Scientist: Which surface does this small binder cover on its target, PTS sugar transporter subunit IIA from Ignavigranum ruoffiae?

The target, possibly a single domain, is: MEKHKLIEEDLVFISNQTSVDAIFDEISQQLFQAEVVSEDFCQHLKEREANFPTGLDLTPLFGDVLGIAVPHTETQYVRVKKVIPIKLNQVVEIHNMIQPDETLKINFMFMILNDDPSGQADILARIMEGIGQSTKETIDNINQLQTNQDVYKFAKKILGE

The starting binder is: QRRRRRRVRVSVFLEDAQGERRPAGTRILDLDEDADEVAFFEELAASGRGALVVELKEVEEEQ

Folding the sequences together gives this model.
């Protein structure tokens, strides 16, 4: 039986940056200092996002809500299996996973850290299952999360932890 | 077009709490030129769970 939690209370963030690249710089530095990613993680995270964007438009589920993103990179740059919740205090634009030439506005990221080559899609599926089981009110209330504890509780609710 | 192109239609849905699939987007990808992106969507489709539902279907040649 696995006792490993995907959401770690000490690996939850709130960002005031105004672009995806700046958010990645800020959060990747924190993750490197926590020794959960390699020094070149940020470079590869940015490269992967540019090639395979991770923005997800939630309007098909809930109508008028902001989207989310699920940025991630290859397992060789990651030392743990965790989901890193990041509340964005500034709405930013990111490219759409499904239609990469289009952008969407987001206020939250679930950054995926995965050191297991066989499991990447499973973690994304768990996040999306949690999103799909949520209500519009829960998604709209992302904008009201103010503290790391608020973000932590929200993320645990989404992942069913 | 001077040679036959093999293409796939990628249809993506988001599944809600009642199990209803909401259309989230459709792509037409070239199996050769977009091979890495096709592999990405194939991996998503193979997961077999979660609210992100991906279907791939080869497209007959279009004018």
């Amino acid at each position: 039986m696995e006792k490993h939690k995907l959401i770690e209370e000490d690996l939850v963030f709130i960002s005031n940056q105004t672009s995806v690249d700046a958010i990645f710089d800020e959060i990747s530095q924190q993750l490197f200092q926590a020794e959960v990613v390699s020094e070149d993680f940020c470079q590869h995270l940015k490269e992967r996002e540019a090639n395979f964007p991770t923005g997800l438009d939630l309007t098909p589920l809930f109508g008028d809500v902001l989207g989310i993103a699920v940025p991630h990179t290859e397992t060789q740059y990651v030392r743990v299996k965790k989901v890193i919740p990041i509340k964005l205090n500034q709405v930013v634009e990111i490219h759409n996973m499904i239609q990469p030439d289009e952008t969407l506005k987001i206020n939250f990221m679930f950054m995926i850290l995965n050191d297991d080559p066989s499991g990447q899609a499973d973690i994304l599926a768990r996040i999306m299952e949690g999103i799909g089981q949520s209500t519009k009110e829960t998604i709209d209330n992302i904008n009201q999360l103010q503290t790391n504890q608020d973000v932590y509780k929200f993320a645990k609710k989404i992942l069913g932890e | 077009q001077r040679r036959r192109r093999r293409r796939v239609r990628v249809s993506v849905f988001l599944e809600d709490a009642q199990g209803e699939r909401r259309p989230a987007g459709t792509r037409i990808l070239d199996l050769d030129e977009d091979a890495d992106e096709v592999a990405f969507f194939e991996e998503l489709a193979a997961s077999g769970r979660g609210a992100l539902v991906v279907e791939l279907k080869e497209v007959e040649e279009e004018q």

Colleague: It covers target loops carrying F52 and M97 to P100, and helical stretches around P60 and from Q120 to Q133. All structures and binding effects here are computed, so they are informed guesses rather than measurements.

Scientist: The first step is R27K+F40L. The binder's strand residue R27 hydrogen-bonds to the backbone of target I98 and touches I98 and P100, while its helix residue F40 lies against target F52 and M97. Is this worth keeping?

Colleague: Yes, predicted binding improves, making this the best design so far. K27 keeps those neighbors but bonds to the M97 backbone, and L40 meets target Q120 and A121. Binder D34 gains target F52, E37 forms a salt bridge with target R48, and D36 approaches the like-charged target E74. The smaller leucine may let the helix settle better, though either substitution could be responsible.

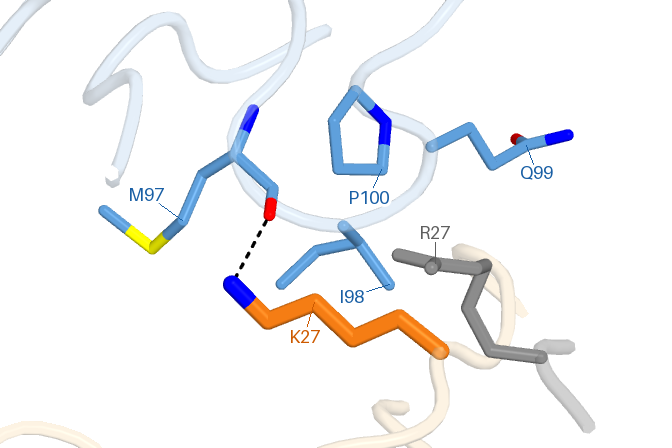
R27K beside target M97 to P100, with the old side chain gray, the new one orange and target residues blue. The close-ups each come from a single predicted structure, whose polar contacts are dashed; the description keeps to bonds found in a majority of the models.

Scientist: What is expected from D34L, where the binder's loop aspartate rests against target F52?

Colleague: Binding is likely much impaired relative to the best design so far. Leucine hardly reaches F52, and the bridge from binder E37 to target R48 disappears. The aspartate may help position the start of the binder's helix.

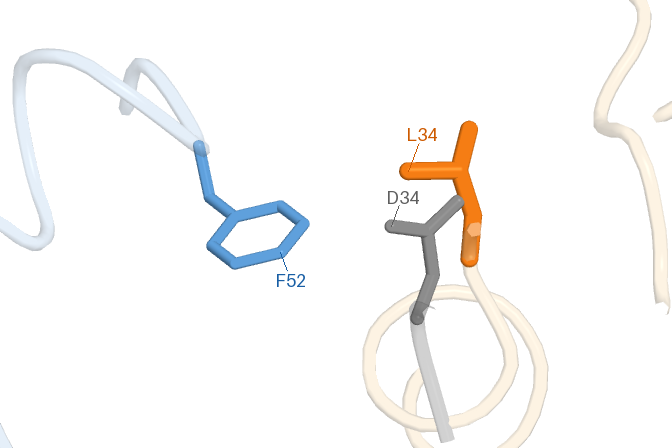
D34L beside target F52.

Scientist: Does A24T+L40P compromise binding? Binder A24 grazes target I98 and Q99, and L40 contacts target Q120 and A121.

Colleague: Yes, severely, in the prediction. T24 meets target P60, but P40 only skims target R48. Binder E43 gains a hydrogen bond to the target's A121 backbone, while K27 loses target P100 and D34 loses F52. Proline probably distorts the helix, though its effect isn't isolated.

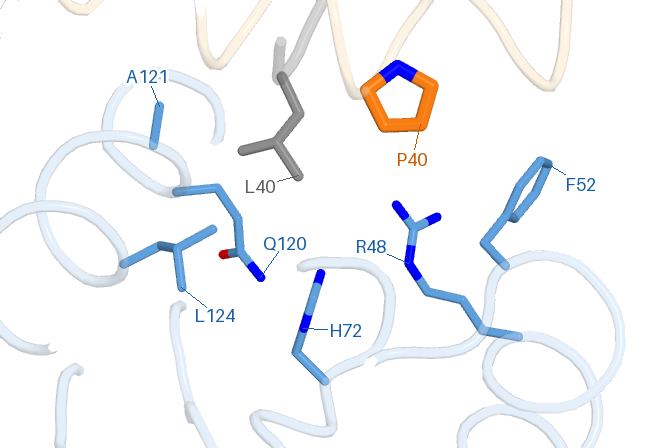
L40P amid target R48, F52, H72, Q120, A121 and L124.

Scientist: Binder T26, on a strand, only brushes target I98 and Q99. Would T26S be worth adopting?

Colleague: Yes, modelled binding improves, and S26 is carried forward. Serine touches the same residues just as lightly, so the contacts don't explain the gain.

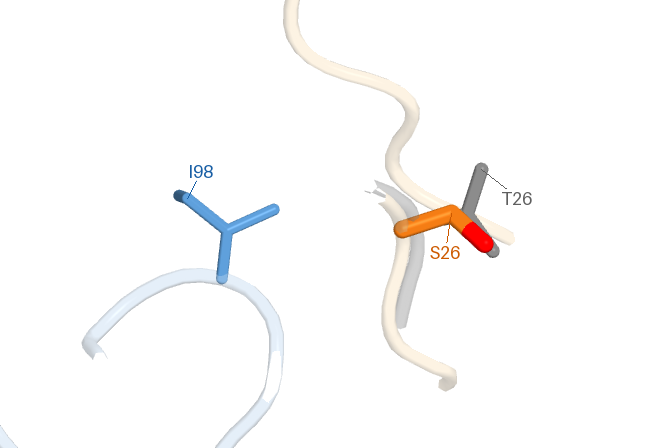
T26S beside target I98.

Scientist: What is the outlook for L14V+S26E? The binder's strand residue L14 sits against target P60 and L61, and S26 skims target I98 and Q99.

Colleague: Binding is likely impaired. Both new residues keep the same neighbors, but binder E43 loses target A121. Valine may cover the nonpolar patch less fully, or glutamate may be unwelcome at 26.

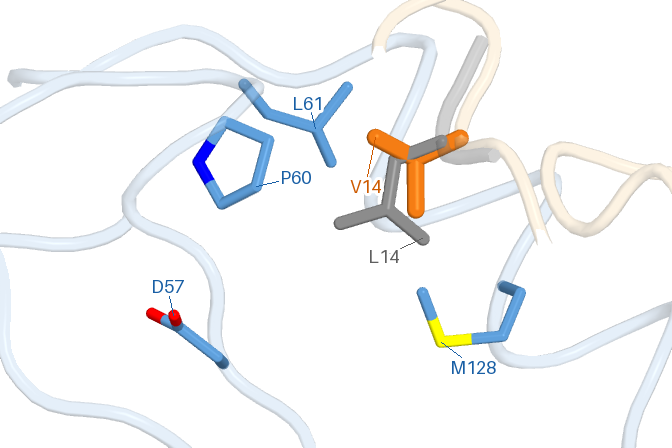
L14V near target D57, P60, L61 and M128.

Scientist: Does K27L hurt? That binder lysine bonds to the backbone of target M97 and lies along I98 and P100.

Colleague: Yes, predicted binding falls sharply. The binder shifts, L27 lands on target H72 and L124, and binder A17 loses its hold on target G132 and Q133. Lysine and arginine can both donate a side-chain hydrogen bond to this loop and leucine cannot, which probably removes an anchor.

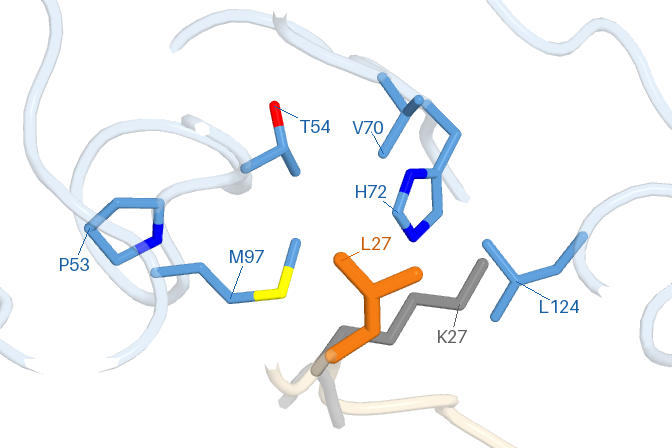
K27L, with the old binder overlaid on the new pose, near target P53, T54, V70, H72, M97 and L124.

Scientist: Consider R22E+D34N+E37A. Binder R22 touches target P60, D34 and E37 both touch target F52, and E37 pairs with target R48. Should we keep it?

Colleague: No, computed binding declines steeply, with no reliable placement of the binder. Alanine cannot make the salt bridge, a plausible cause, but the charge reversal at 22 or the asparagine could also matter.

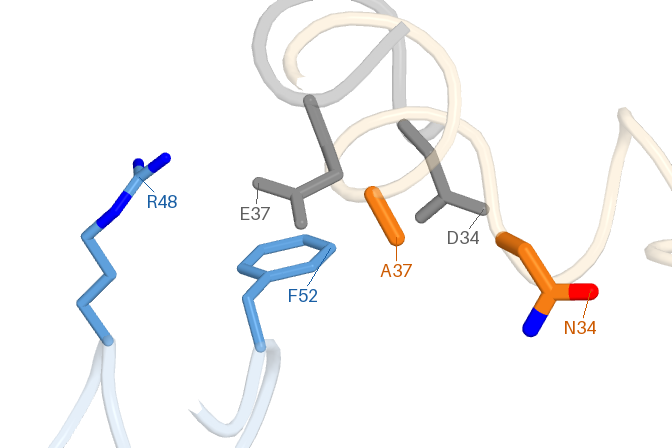
E37A and D34N near target R48 and F52.

Scientist: How should E15Q fare? This binder strand position has only glancing contact with target L61 and G132.

Colleague: It is likely comparable, so E15 stays. Glutamine is equally peripheral, suggesting the charge matters little here.

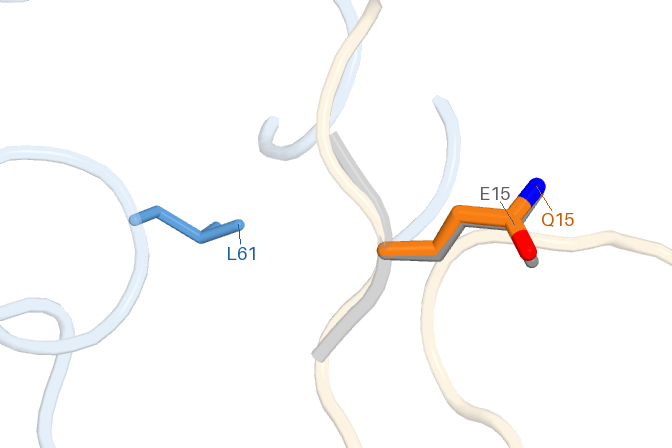
E15Q beside target L61.

Scientist: Is there a cost to A17K+L40V? Binder A17, in a loop, makes a backbone-to-backbone hydrogen bond with target G132 and touches Q133. L40 meets target Q120 and A121.

Colleague: Yes, the prediction is weaker binding. K17 preserves alanine's contacts, while V40 keeps Q120 but loses A121. I suspect valine, which is shorter and less suited to helices, although both changed together.

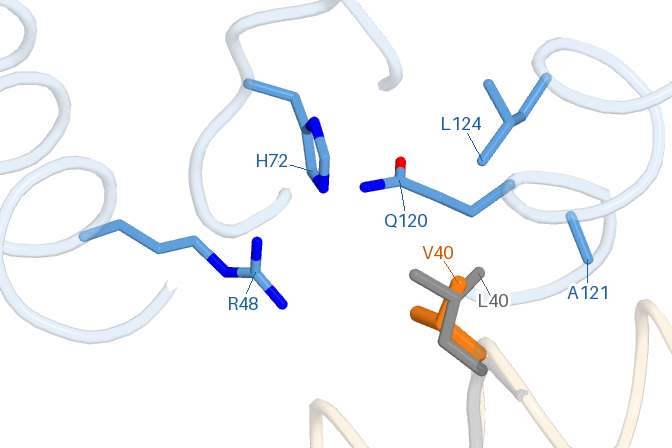
L40V amid target R48, H72, Q120, A121 and L124.

Scientist: Next is G50P+A51G+L52M, where a binder loop enters a strand. G50 grazes target A125 and E129, A51 contacts target M128, and L52 contacts L124 and M128. Is it worth adopting?

Colleague: Yes, expected binding improves, and this becomes the best design so far. P50 rests against E129, G51 only brushes M128 and E129, and M52 keeps M128 but loses L124. Proline followed by glycine may favor a turn that fits this target helix, but no single substitution can take the credit.

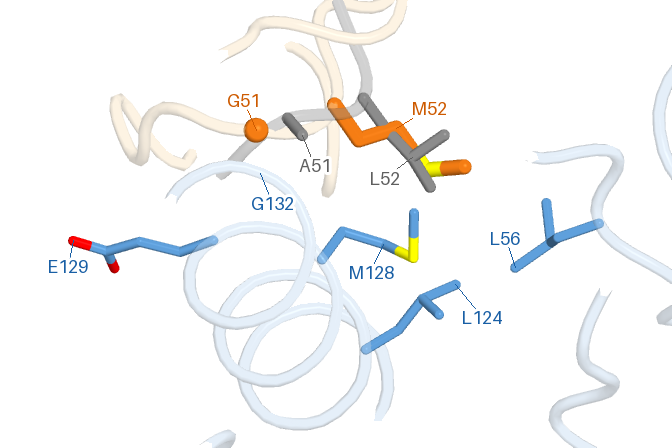
L52M and A51G near target L56, L124, M128, E129 and G132.

Scientist: What is predicted for D16N+A17R+L44V? Binder D16 skims target L61, G132 and Q133, A17 holds G132 and Q133, and L44, on the binder's helix, covers target A121, L124 and A125.

Colleague: Binding is likely comparable, so none is kept. N16 remains marginal, and R17 retains the backbone bond, which needs no particular side chain. V44 holds only A121, but binder M52 picks up L124, perhaps compensating.

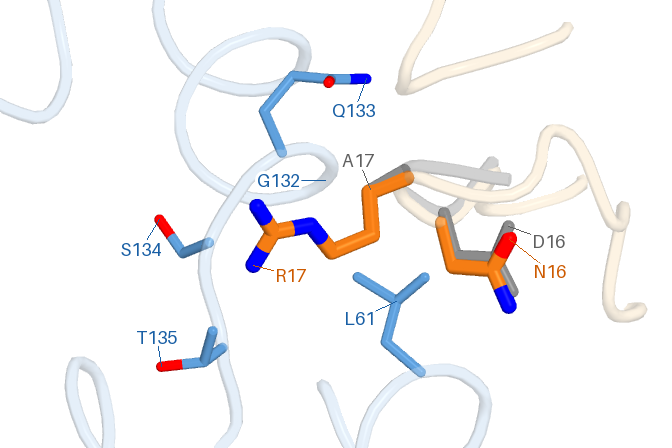
A17R and D16N near target L61 and G132 to T135.

Scientist: Binder S47, on the helix, hardly reaches target A125. Does S47T compromise binding?

Colleague: No, it matches the best design so far in the prediction. Threonine, with its extra methyl, meets target A121 and A125, yet that brings no evident benefit, and serine stays.

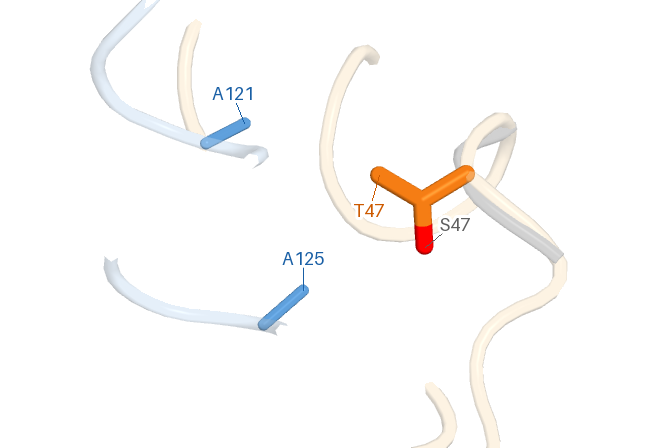
S47T beside target A121 and A125.

Scientist: Would L44V+S47T be worth keeping together? Binder L44 again starts against target A121, L124 and A125, with S47 just brushing A125.

Colleague: Not especially, as modelled binding barely changes. V44 keeps A121 and L124, T47 takes A125, and binder M52 reaches L124. Binder L14 loses target P60, while D36 moves away from target E74. Coverage of the target helix seems merely redistributed.

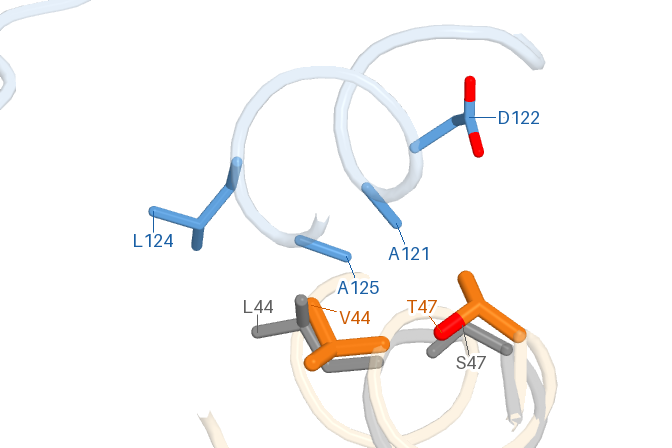
L44V and S47T near target A121, D122, L124 and A125.

Scientist: What should we expect from A17R+L44V, leaving D16 alone? Binder A17 engages target G132 and Q133, and L44 spans target A121, L124 and A125.

Colleague: Likely comparable binding, so it isn't adopted. R17 keeps alanine's contacts, V44 retains only A121, and binder M52 gains L124. The similar result with N16 suggests that substitution made little difference.

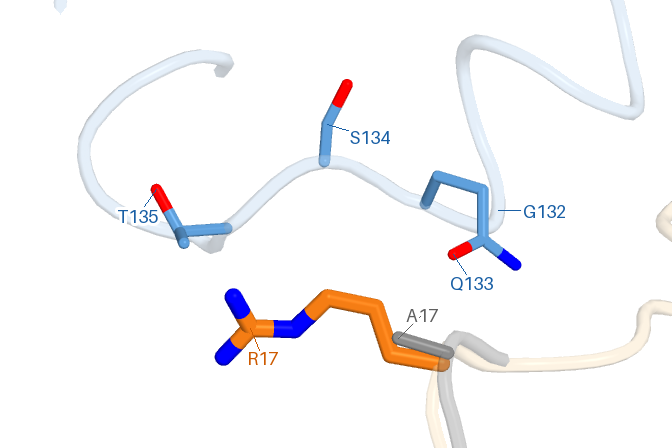
A17R beside target G132 to T135.

Scientist: Does L14I+E37R+R49Y harm binding? Binder L14 contacts target P60 and L61, and E37 engages target R48 and F52. Binder loop residue R49 forms salt bridges with target D122 and E129 and lies against A125 and the like-charged R126.

Colleague: Yes, the predicted loss is large, and no credible bound arrangement emerges. Arginine at 37 would likely repel R48, and tyrosine cannot replace the salt bridges at 49. Those are plausible causes, but isoleucine isn't cleared.

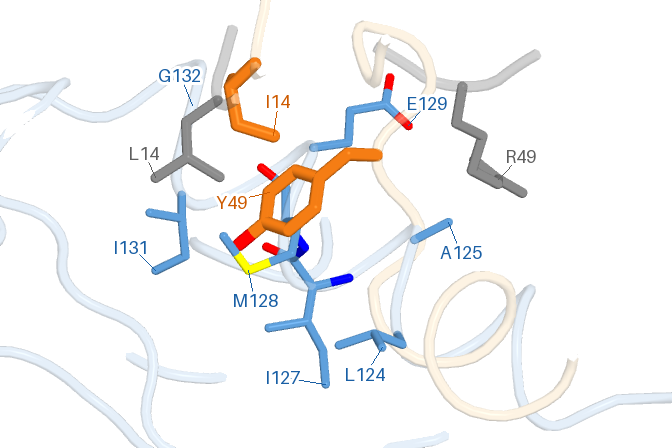
R49Y and L14I, with the variant overlaid on the earlier pose, near target L124, A125, M128, E129 and G132.

Scientist: And R22K+L44V, with binder R22 against target P60, and L44 against target A121, L124 and A125? Is that worth keeping?

Colleague: Not especially, since predicted binding hardly moves. K22 still meets P60, and V44 keeps only A121. Binder L14 loses P60, and D36 again leaves target E74. Binder M52 gains nothing this time, so valine may be tolerated even without its help.

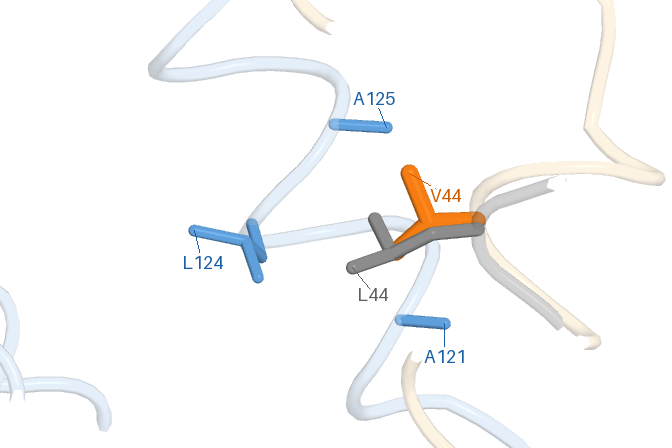
L44V beside target A121, L124 and A125.

Scientist: Which design comes out best overall?

Colleague: The one carrying T26S+R27K+F40L+G50P+A51G+L52M. It is predicted to bind far better than the start, with a confidently modelled interface.

Its sequence is: QRRRRRRVRVSVFLEDAQGERRPAGSKILDLDEDADEVALFEELAASGRPGMVVELKEVEEEQ

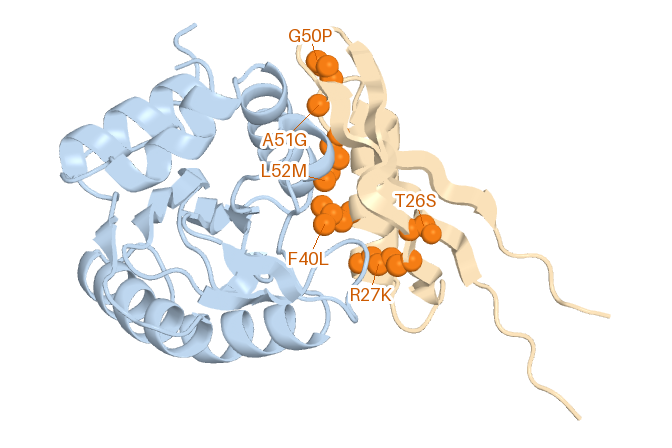
The whole final complex, with the target pale blue, the binder pale orange and side chains that differ from the start as orange spheres.

Scientist: So what does this target want from a binder?

Colleague: The predictions favor nonpolar coverage held in place by polar anchors. Binder V12 and F41 cover the target's I98 loop, L14 covers P60 and L61, and L40, L44 and M52 follow the helix from Q120 to M128. The anchors appear to be a hydrogen-bond donor such as lysine at 27 facing the target's M97 backbone, aspartate at 34 beside F52, glutamate at 37 facing R48, arginine at 49 between D122 and E129, and the backbone of 17 against G132.

They also favor serine at 26 and the P50, G51, M52 segment as a unit, while tolerating E15Q, D16N, A17R, R22K, L44V and S47T. They argue against leucine at 27 or 34. On the less certain evidence of combined substitutions, they also argue against proline or valine at 40, L14V paired with S26E, and removing or reversing the charges at 37 and 49.